Side-chain swaps in a minibinder against ribosomal protein uL6

The target was uL6, a protein of the large ribosomal subunit, from Ralstonia pickettii. The site lay mainly along one of its helices, where a stretch of small and nonpolar side chains was flanked by charged ones.

Target sequence: MSRVGKAPIALPKGAEVNFAGGLLTVKGPLGTLTQPIHSLVKVNTDNGTITFAPADESREANALQGTMRALTANMVKGVTTGFERKLNLVGVGYRASVQGTALKLQLGFSHDVIHEMPEGVKAETPTQTEIIIKGSDKQKVGQVAAEVRGYRPPEPYKGKGVRYADERVILKETKKK

Starting binder sequence: SESRIEQIIRRAFRRAARLVRLFFEYAPLFDPEERKDLLELYMEFIEEEFEGAREEVLEELAQ

Predicted starting complex, target first:
Amino acid sequence: MSRVGKAPIALPKGAEVNFAGGLLTVKGPLGTLTQPIHSLVKVNTDNGTITFAPADESREANALQGTMRALTANMVKGVTTGFERKLNLVGVGYRASVQGTALKLQLGFSHDVIHEMPEGVKAETPTQTEIIIKGSDKQKVGQVAAEVRGYRPPEPYKGKGVRYADERVILKETKKK
Amino acid sequence: SESRIEQIIRRAFRRAARLVRLFFEYAPLFDPEERKDLLELYMEFIEEEFEGAREEVLEELAQ
Repeated sequence: MSRVGKAPIALPKGAEVNFAGGLLTVKGPLGTLTQPIHSLVKVNTDNGTITFAPADESREANALQGTMRALTANMVKGVTTGFERKLNLVGVGYRASVQGTALKLQLGFSHDVIHEMPEGVKAETPTQTEIIIKGSDKQKVGQVAAEVRGYRPPEPYKGKGVRYADERVILKETKKK
Repeated sequence: SESRIEQIIRRAFRRAARLVRLFFEYAPLFDPEERKDLLELYMEFIEEEFEGAREEVLEELAQ
């Protein structure tokens, strides 16, 4: 048996779990997340831990058990610690600020870009050129970050645009070489 | 038995394809290390499916 999927998930302080009707719900300080659990996977939520077992001896059930554990571990982390993605603006005059529940971007267009945050996701701007997208739902955080970057992705000559903080942007050389 | 051999092979492909689709549906949500470990579990299932199909085909051919 692979070690993936076998380790119990310890619920940190402030997290609660409920499993009913094939639906796993995790509540924490940063929100509530819900995940359907595949019928080939058994879940136990006793004693402040979440454990997973395959419903039968098949390798299919074993793979799905590992999958459900991994998704659930993300849920627990999301509602207790949270997920975040950092973006940087590169370019003269490119600026970001928070306006209520929206992110305002000045990216050199004829208009400002206003990006409304979905439920459970918020943006912060530590400086006018840095954006942090935060939330409990890892998929939503990633999607919002990708959408924000997509308004003006880094262009290949000077790298101007919105990029992930950990993104390596490769620039094209000039024509004369 | 030609039809039976085809059925054995097609079933293995259908089961493998179903699980591959499921893995890639969730793969972006996994940490890189975790994704690698999970992929190994999916590969073990796929390998077992095709090994089983091969044995069934050989049994069918031996009749």

The 63-residue binder laid two helices and their connecting loop over target A63, L64, T67, A70 and L71, reaching target R59 and E60 at one end and target K138 at the other. All structures and changes in binding described here were computed, and none was measured. Each round applied swaps to the best binder so far, called the baseline, and was judged against it.

1. The first round combined L29E/D31W/E34V. L29 had hydrogen bonded through its backbone to target N74 and K138, D31 had formed a salt bridge with that lysine, and E34 had rested on target A70. The swaps were predicted to be strongly deleterious and were dropped. No reliable pose emerged, but removing two carboxylates near the lysine while giving position 29 a charge may have disrupted this end of the interface.

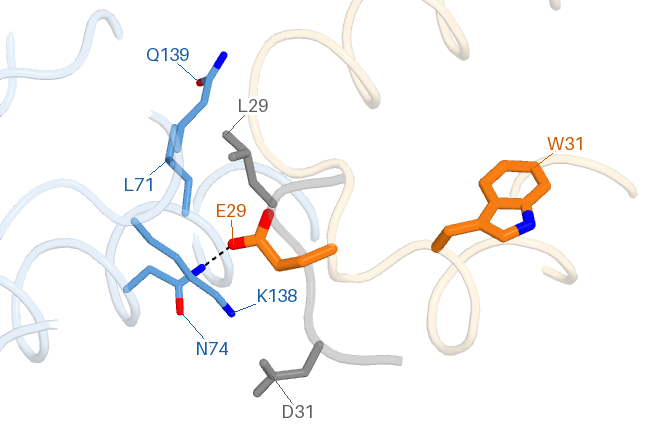
Binder swaps L29E/D31W near target L71, N74, K138 and Q139, with old side chains in gray, new ones in orange and target residues in blue. Here and below, any dashes link polar atoms that lie close in one sampled model; only those that persist from model to model count as bonds in the text.

2. In L19K/E34Y/E44D, the outgoing L19 had lain against target E60 and E34 against target A70, while E44 had only grazed target R59. The variant was far less likely to bind, by the model, and was set aside. Its placement was uncertain, so contacts could not explain the result.

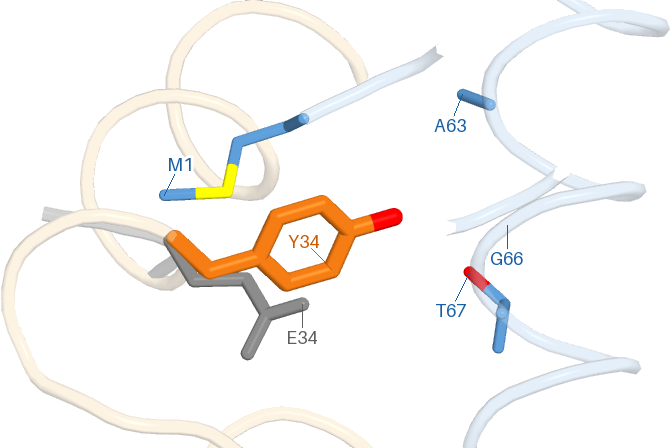
Binder swap E34Y near target M1, A63, G66 and T67, with the old binder overlaid on the new pose.

3. L22W/F30I changed a leucine that had touched target L64 and a loop phenylalanine that had covered target A70 and L71. The pair was predicted to impair binding and was not kept. No dependable structure resulted. Isoleucine may cover this nonpolar patch less well than a flat ring, although neither swap was tested alone.

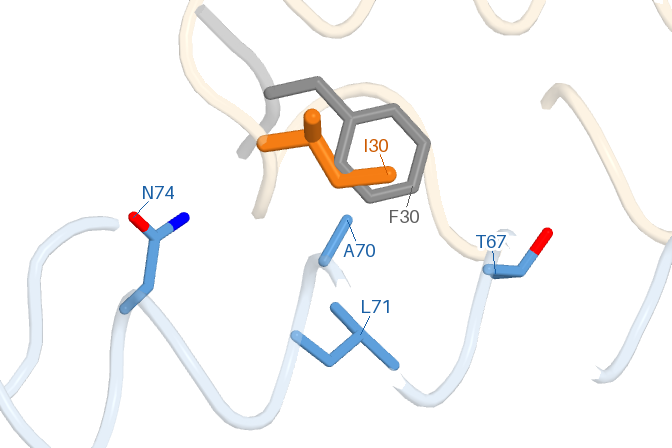
Binder swap F30I beside target T67, A70, L71 and N74.

4. F30W/L41Q again replaced the ring over target A70 and L71, along with a leucine that had met target S2 and A63. Affinity was expected to fall, and the baseline stood. The new contacts could not be assigned. Tryptophan may have been too large for the loop position, or glutamine a poor partner for alanine.

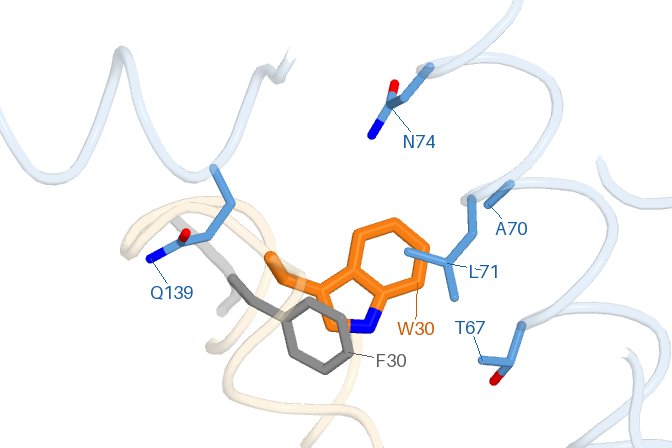
Binder swap F30W near target T67, A70, L71 and N74, with the old binder overlaid on the new pose.

5. L22W/L41S/E48W altered the contacts of L22 with target L64 and of L41 with target S2 and A63, as well as the salt bridge from E48 to target R59. It was predicted to improve binding greatly and became the baseline. W22 spanned target H38 and L64, W48 lay against target R59, and S41 made no lasting contact. The binder shifted, moving Y26 from target L71 to target L64 and M68 and releasing the backbone hydrogen bonds of binder L29. The broad indole rings plausibly buried more surface, but the credit could not be divided.

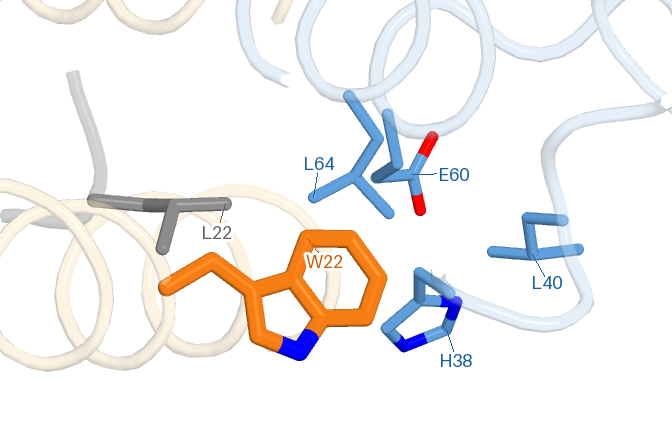
Binder swap L22W among target H38, L40, E60 and L64.

6. Before W22Y/L38V/Y42H, W22 had covered target H38 and L64, L38 had brushed target T67, and Y42 had touched target A63 while hydrogen bonding to that threonine. The set was expected to reduce affinity sharply and was discarded. There was no trustworthy pose, but the shorter histidine may have been unable to reproduce tyrosine's hydrogen bond.

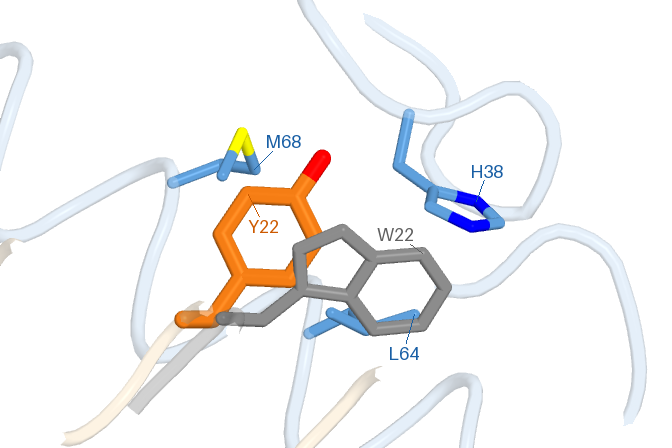
Binder swap W22Y near target H38, L64 and M68, with the old binder overlaid on the new pose.

7. P28T/D31Y/F45N replaced a proline at the fringe of target Q139, an aspartate against target K138, and a phenylalanine over target R59, N62 and A63. The model made binding much less likely, leaving the baseline unchanged. The binder could not be placed with confidence. As in round 1, an aromatic residue had displaced D31, suggesting that a small acid suits the neighboring lysine better.

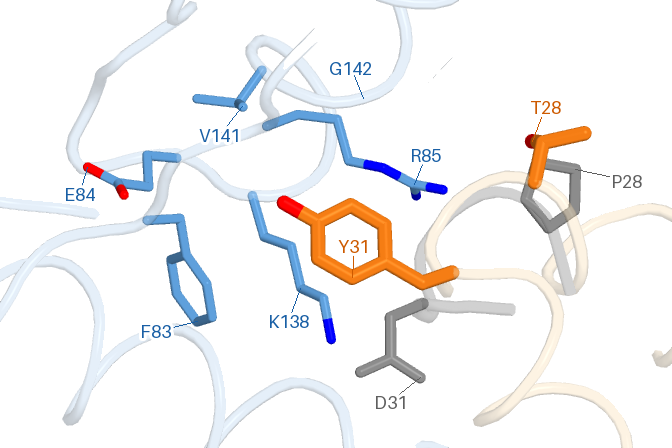
Binder swaps P28T/D31Y near target R85, K138, V141 and G142, with the old binder overlaid on the new pose.

8. R18N/W22Y/W48D exchanged an arginine that had formed a salt bridge with target E60, plus the tryptophans on target H38 and L64 and on target R59. The combination was predicted to be highly deleterious and was dropped. In a shifted pose, Y22 reached target H38, L64 and M68 and D48 paired with target R59, but N18 had no stable partner. Binder R15 also stopped packing against target E60, so poorer coverage of that glutamate was a plausible cause.

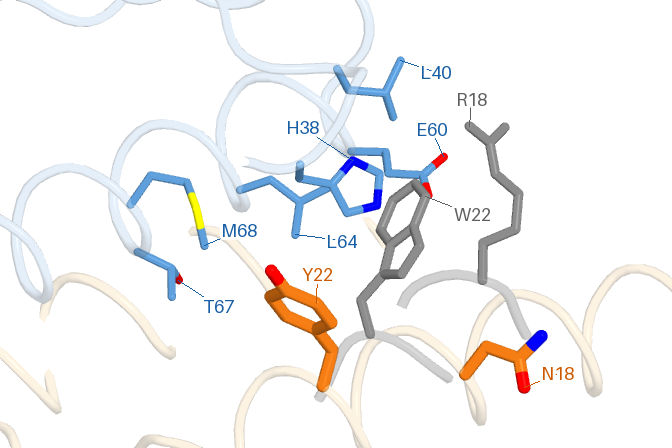
Binder swaps R18N/W22Y with target H38, E60, L64 and M68.

9. In R18Y/W22Q/L29K, R18 had paired with target E60, W22 had covered target H38 and L64, and L29 had touched target L71. The change was predicted to be neutral, so the baseline was retained. Y18 leaned on target E60, Q22 on target E60 and L64, and K29 on target L71. Side chains long enough to preserve packing apparently compensated for the lost salt bridge and indole.

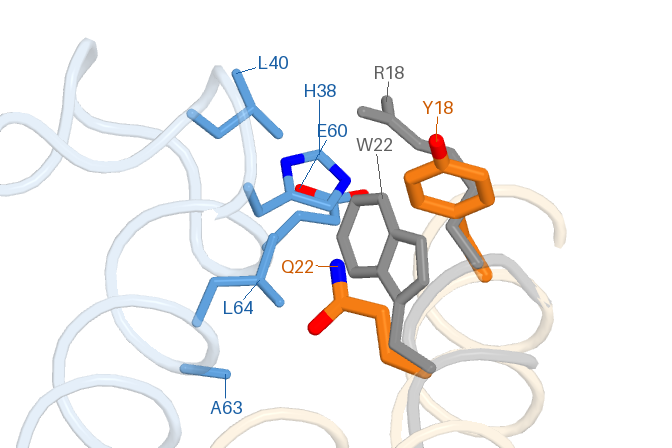
Binder swaps R18Y/W22Q with target H38, E60, A63 and L64.

10. F13I/R18S/W22L involved F13, which had no regular target contact, R18 at target E60, and W22 at target H38 and L64. It was predicted to impair binding severely and was not adopted. Neither I13 nor S18 engaged the target, and L22 held only target L64. The pose moved much as in round 8, taking binder Y26 off target L64 and T67. Both rounds pointed to a cost of shortening residue 18, though both also removed W22.

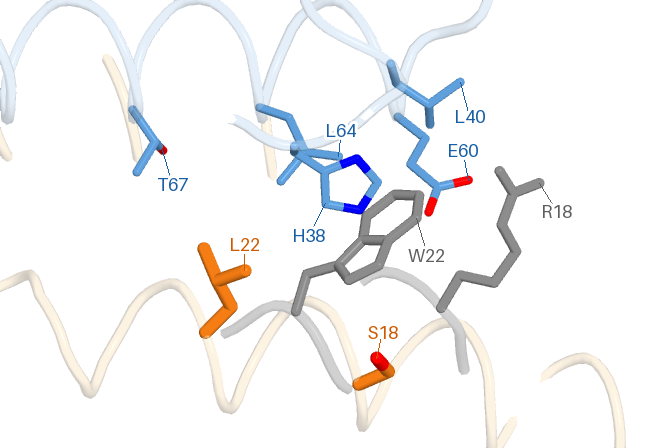
Binder swaps R18S/W22L with target H38, E60, L64 and T67.

11. P32L/Y42A/W48D replaced a proline on target G142, the tyrosine at target A63 and T67, and the tryptophan on target R59. A large loss of affinity was expected, and the baseline stayed. No pose was well defined. Alanine lacks both the ring and the hydroxyl of Y42, making that swap a reasonable suspect, in line with round 6.

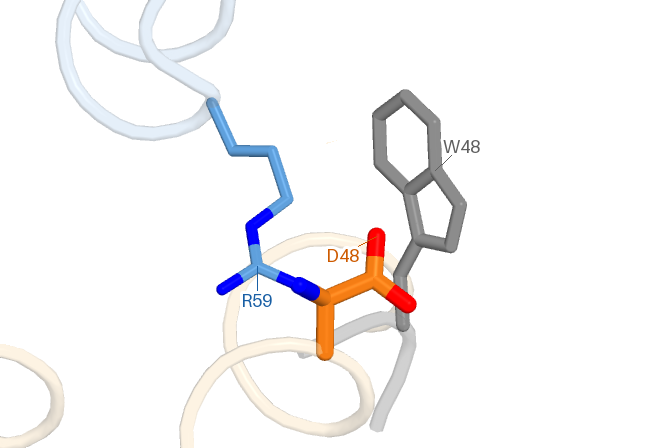
Binder swap W48D beside target R59.

12. Ahead of R15Y/F30T/W48T, R15 had rested on target E60, F30 on target T67, A70 and L71, and W48 on target R59. By the model, this variant was far less likely to bind, and it was discarded. Its contacts were unresolved. A small polar threonine probably covered the nonpolar patch poorly, although the other swaps may have contributed.

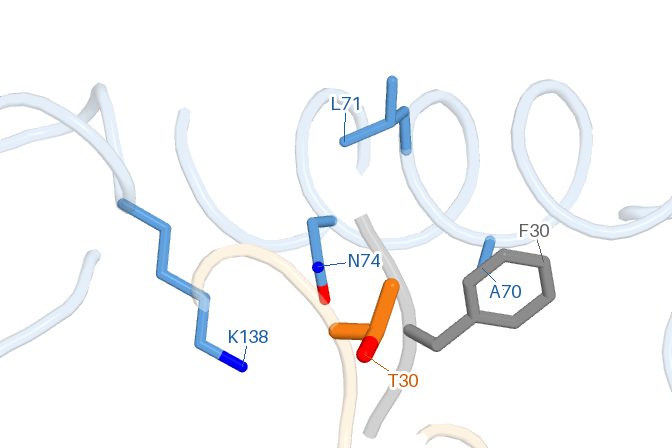
Binder swap F30T near target A70, L71, N74 and K138, with the old binder overlaid on the new pose.

13. F45N/W48D removed two aromatic side chains, one over target R59, N62 and A63 and the other against target R59. The pair was predicted to be beneficial and was carried forward. Both new residues touched target R59, N45 hydrogen bonded to target N62, and binder W22 gained a hydrogen bond to target E60. Small polar groups may suit this polar edge, though D48 showed no salt bridge. The predicted losses in rounds 7, 8 and 11 therefore probably arose from the accompanying swaps, or from using either of these without the other.

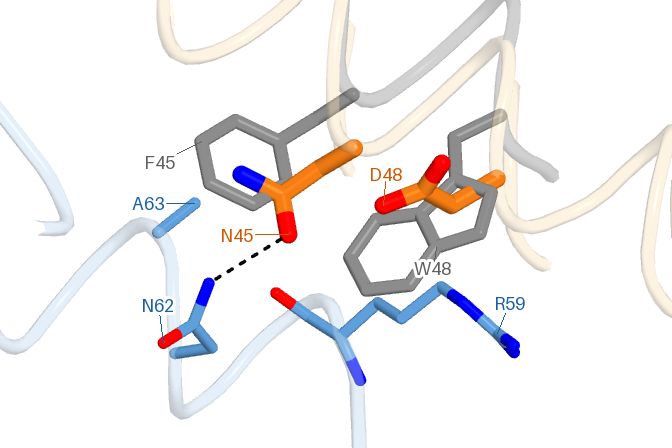
Binder swaps F45N/W48D with target R59, N62 and A63.

14. In R35T/L38F/Y42Q, R35 had skimmed target Q139, L38 had contacted target M1 and T67, and Y42 had engaged target A63 and T67. The swaps were expected to reduce affinity and were left out. T35 made no consistent contact and F38 kept leucine's partners, but Q42 scarcely reached target A63 and lacked the hydrogen bond to target T67. This strengthened the inference that tyrosine's length and hydroxyl mattered.

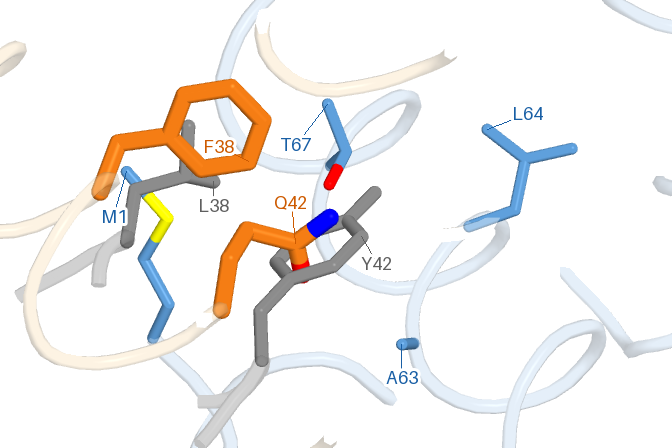
Binder swaps L38F/Y42Q with target M1, A63, L64 and T67.

15. W22L/S41L/E44D changed the tryptophan at target H38, E60 and L64, a serine grazing target M1 and S2, and a glutamate grazing target S2. It was predicted to improve binding slightly and became the baseline. L22 lay against target E60 and L64, L41 covered target A63 and G66, and D44 had no steady partner. Binder L19 also settled on target R59 and E60. The added packing may have offset the loss of the indole, and unlike in round 10, binder R18 remained.

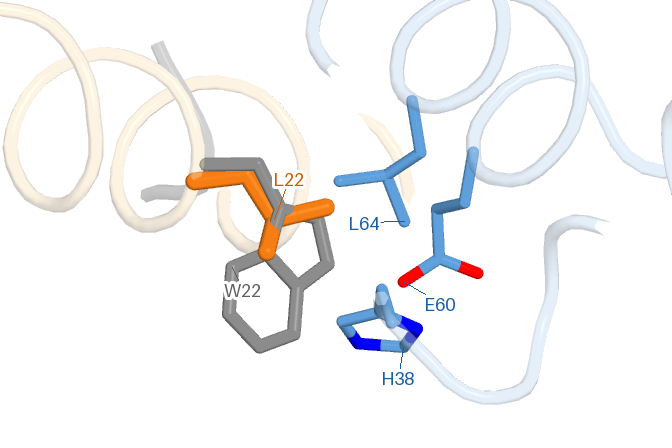
Binder swap W22L beside target H38, E60 and L64.

16. L22V/P32T shortened the leucine on target E60 and L64 and replaced a proline in marginal contact with target G142 and Q143. The prediction was that this probably impaired binding, so the baseline held. V22 reached only target L64, T32 made no lasting contact, and binder R18 no longer packed against target E60. Valine may have been too short to help cover the glutamate.

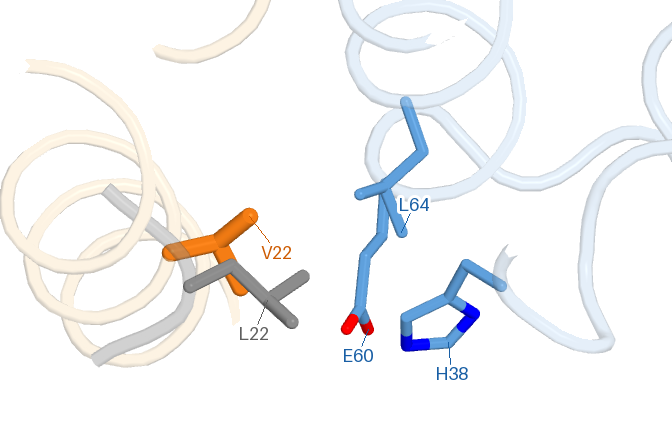
Binder swap L22V beside target H38, E60 and L64.

17. Before L29W/P32F/G52Q, L29 had touched target L71, P32 had brushed target G142 and Q143, and G52 had no stable partner. The set was predicted to be neutral and was not kept. W29 contacted target L71 and Q139, Q52 hydrogen bonded to target R59, and F32 made no consistent contact. Binder E34 and L38 lost their packing on target K138 and M1, respectively, which may have cancelled the gains.

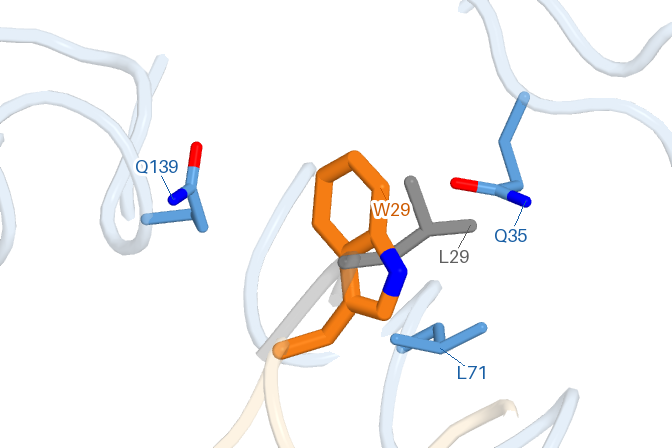
Binder swap L29W with target Q35, L71 and Q139.

The best design overall was the baseline from round 15: SESRIEQIIRRAFRRAARLVRLFFEYAPLFDPEERKDLLELYMDNIEDEFEGAREEVLEELAQ

It was predicted to bind far better than the start, with a confidently modelled interface. Because positions 22 and 41 had returned to leucine, its only net swaps were E44D/F45N/E48D.

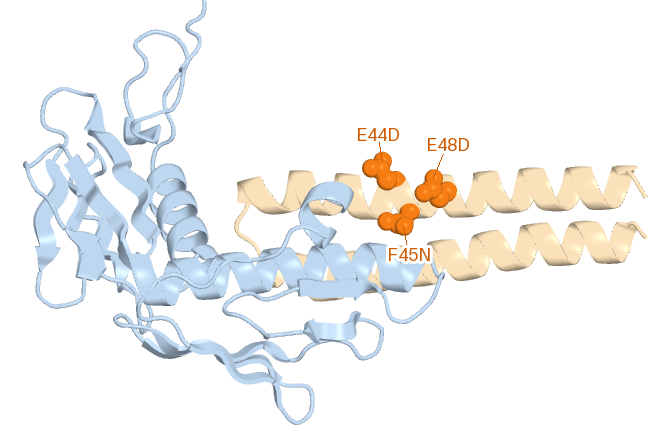
The final complex, with the target in pale blue, the binder in pale orange and side chains that differ from the start as orange spheres.

The predictions favored a nonpolar center with polar ends. In the center, binder Y26, F30 and Y42, supported by L29, L38 and L41, covered the target helix from A63 to L71, with Y42 hydrogen bonding to target T67. At one end, target E60 appeared to need a long side chain at binder position 18, either arginine or tyrosine, while position 22 accepted leucine, tryptophan or glutamine depending on its neighbors. Nearby, target R59 and N62 were best served by the small polar binder pair N45 and D48. At the other end, the binder's acidic D31, E33 and E34 faced target K138 and R85.

The predictions argued against replacing binder F30 or Y42, shortening residue 18, placing an aromatic ring at 31 and, less certainly, putting valine at 22. Since swaps always came in groups, each of these preferences remains an inference.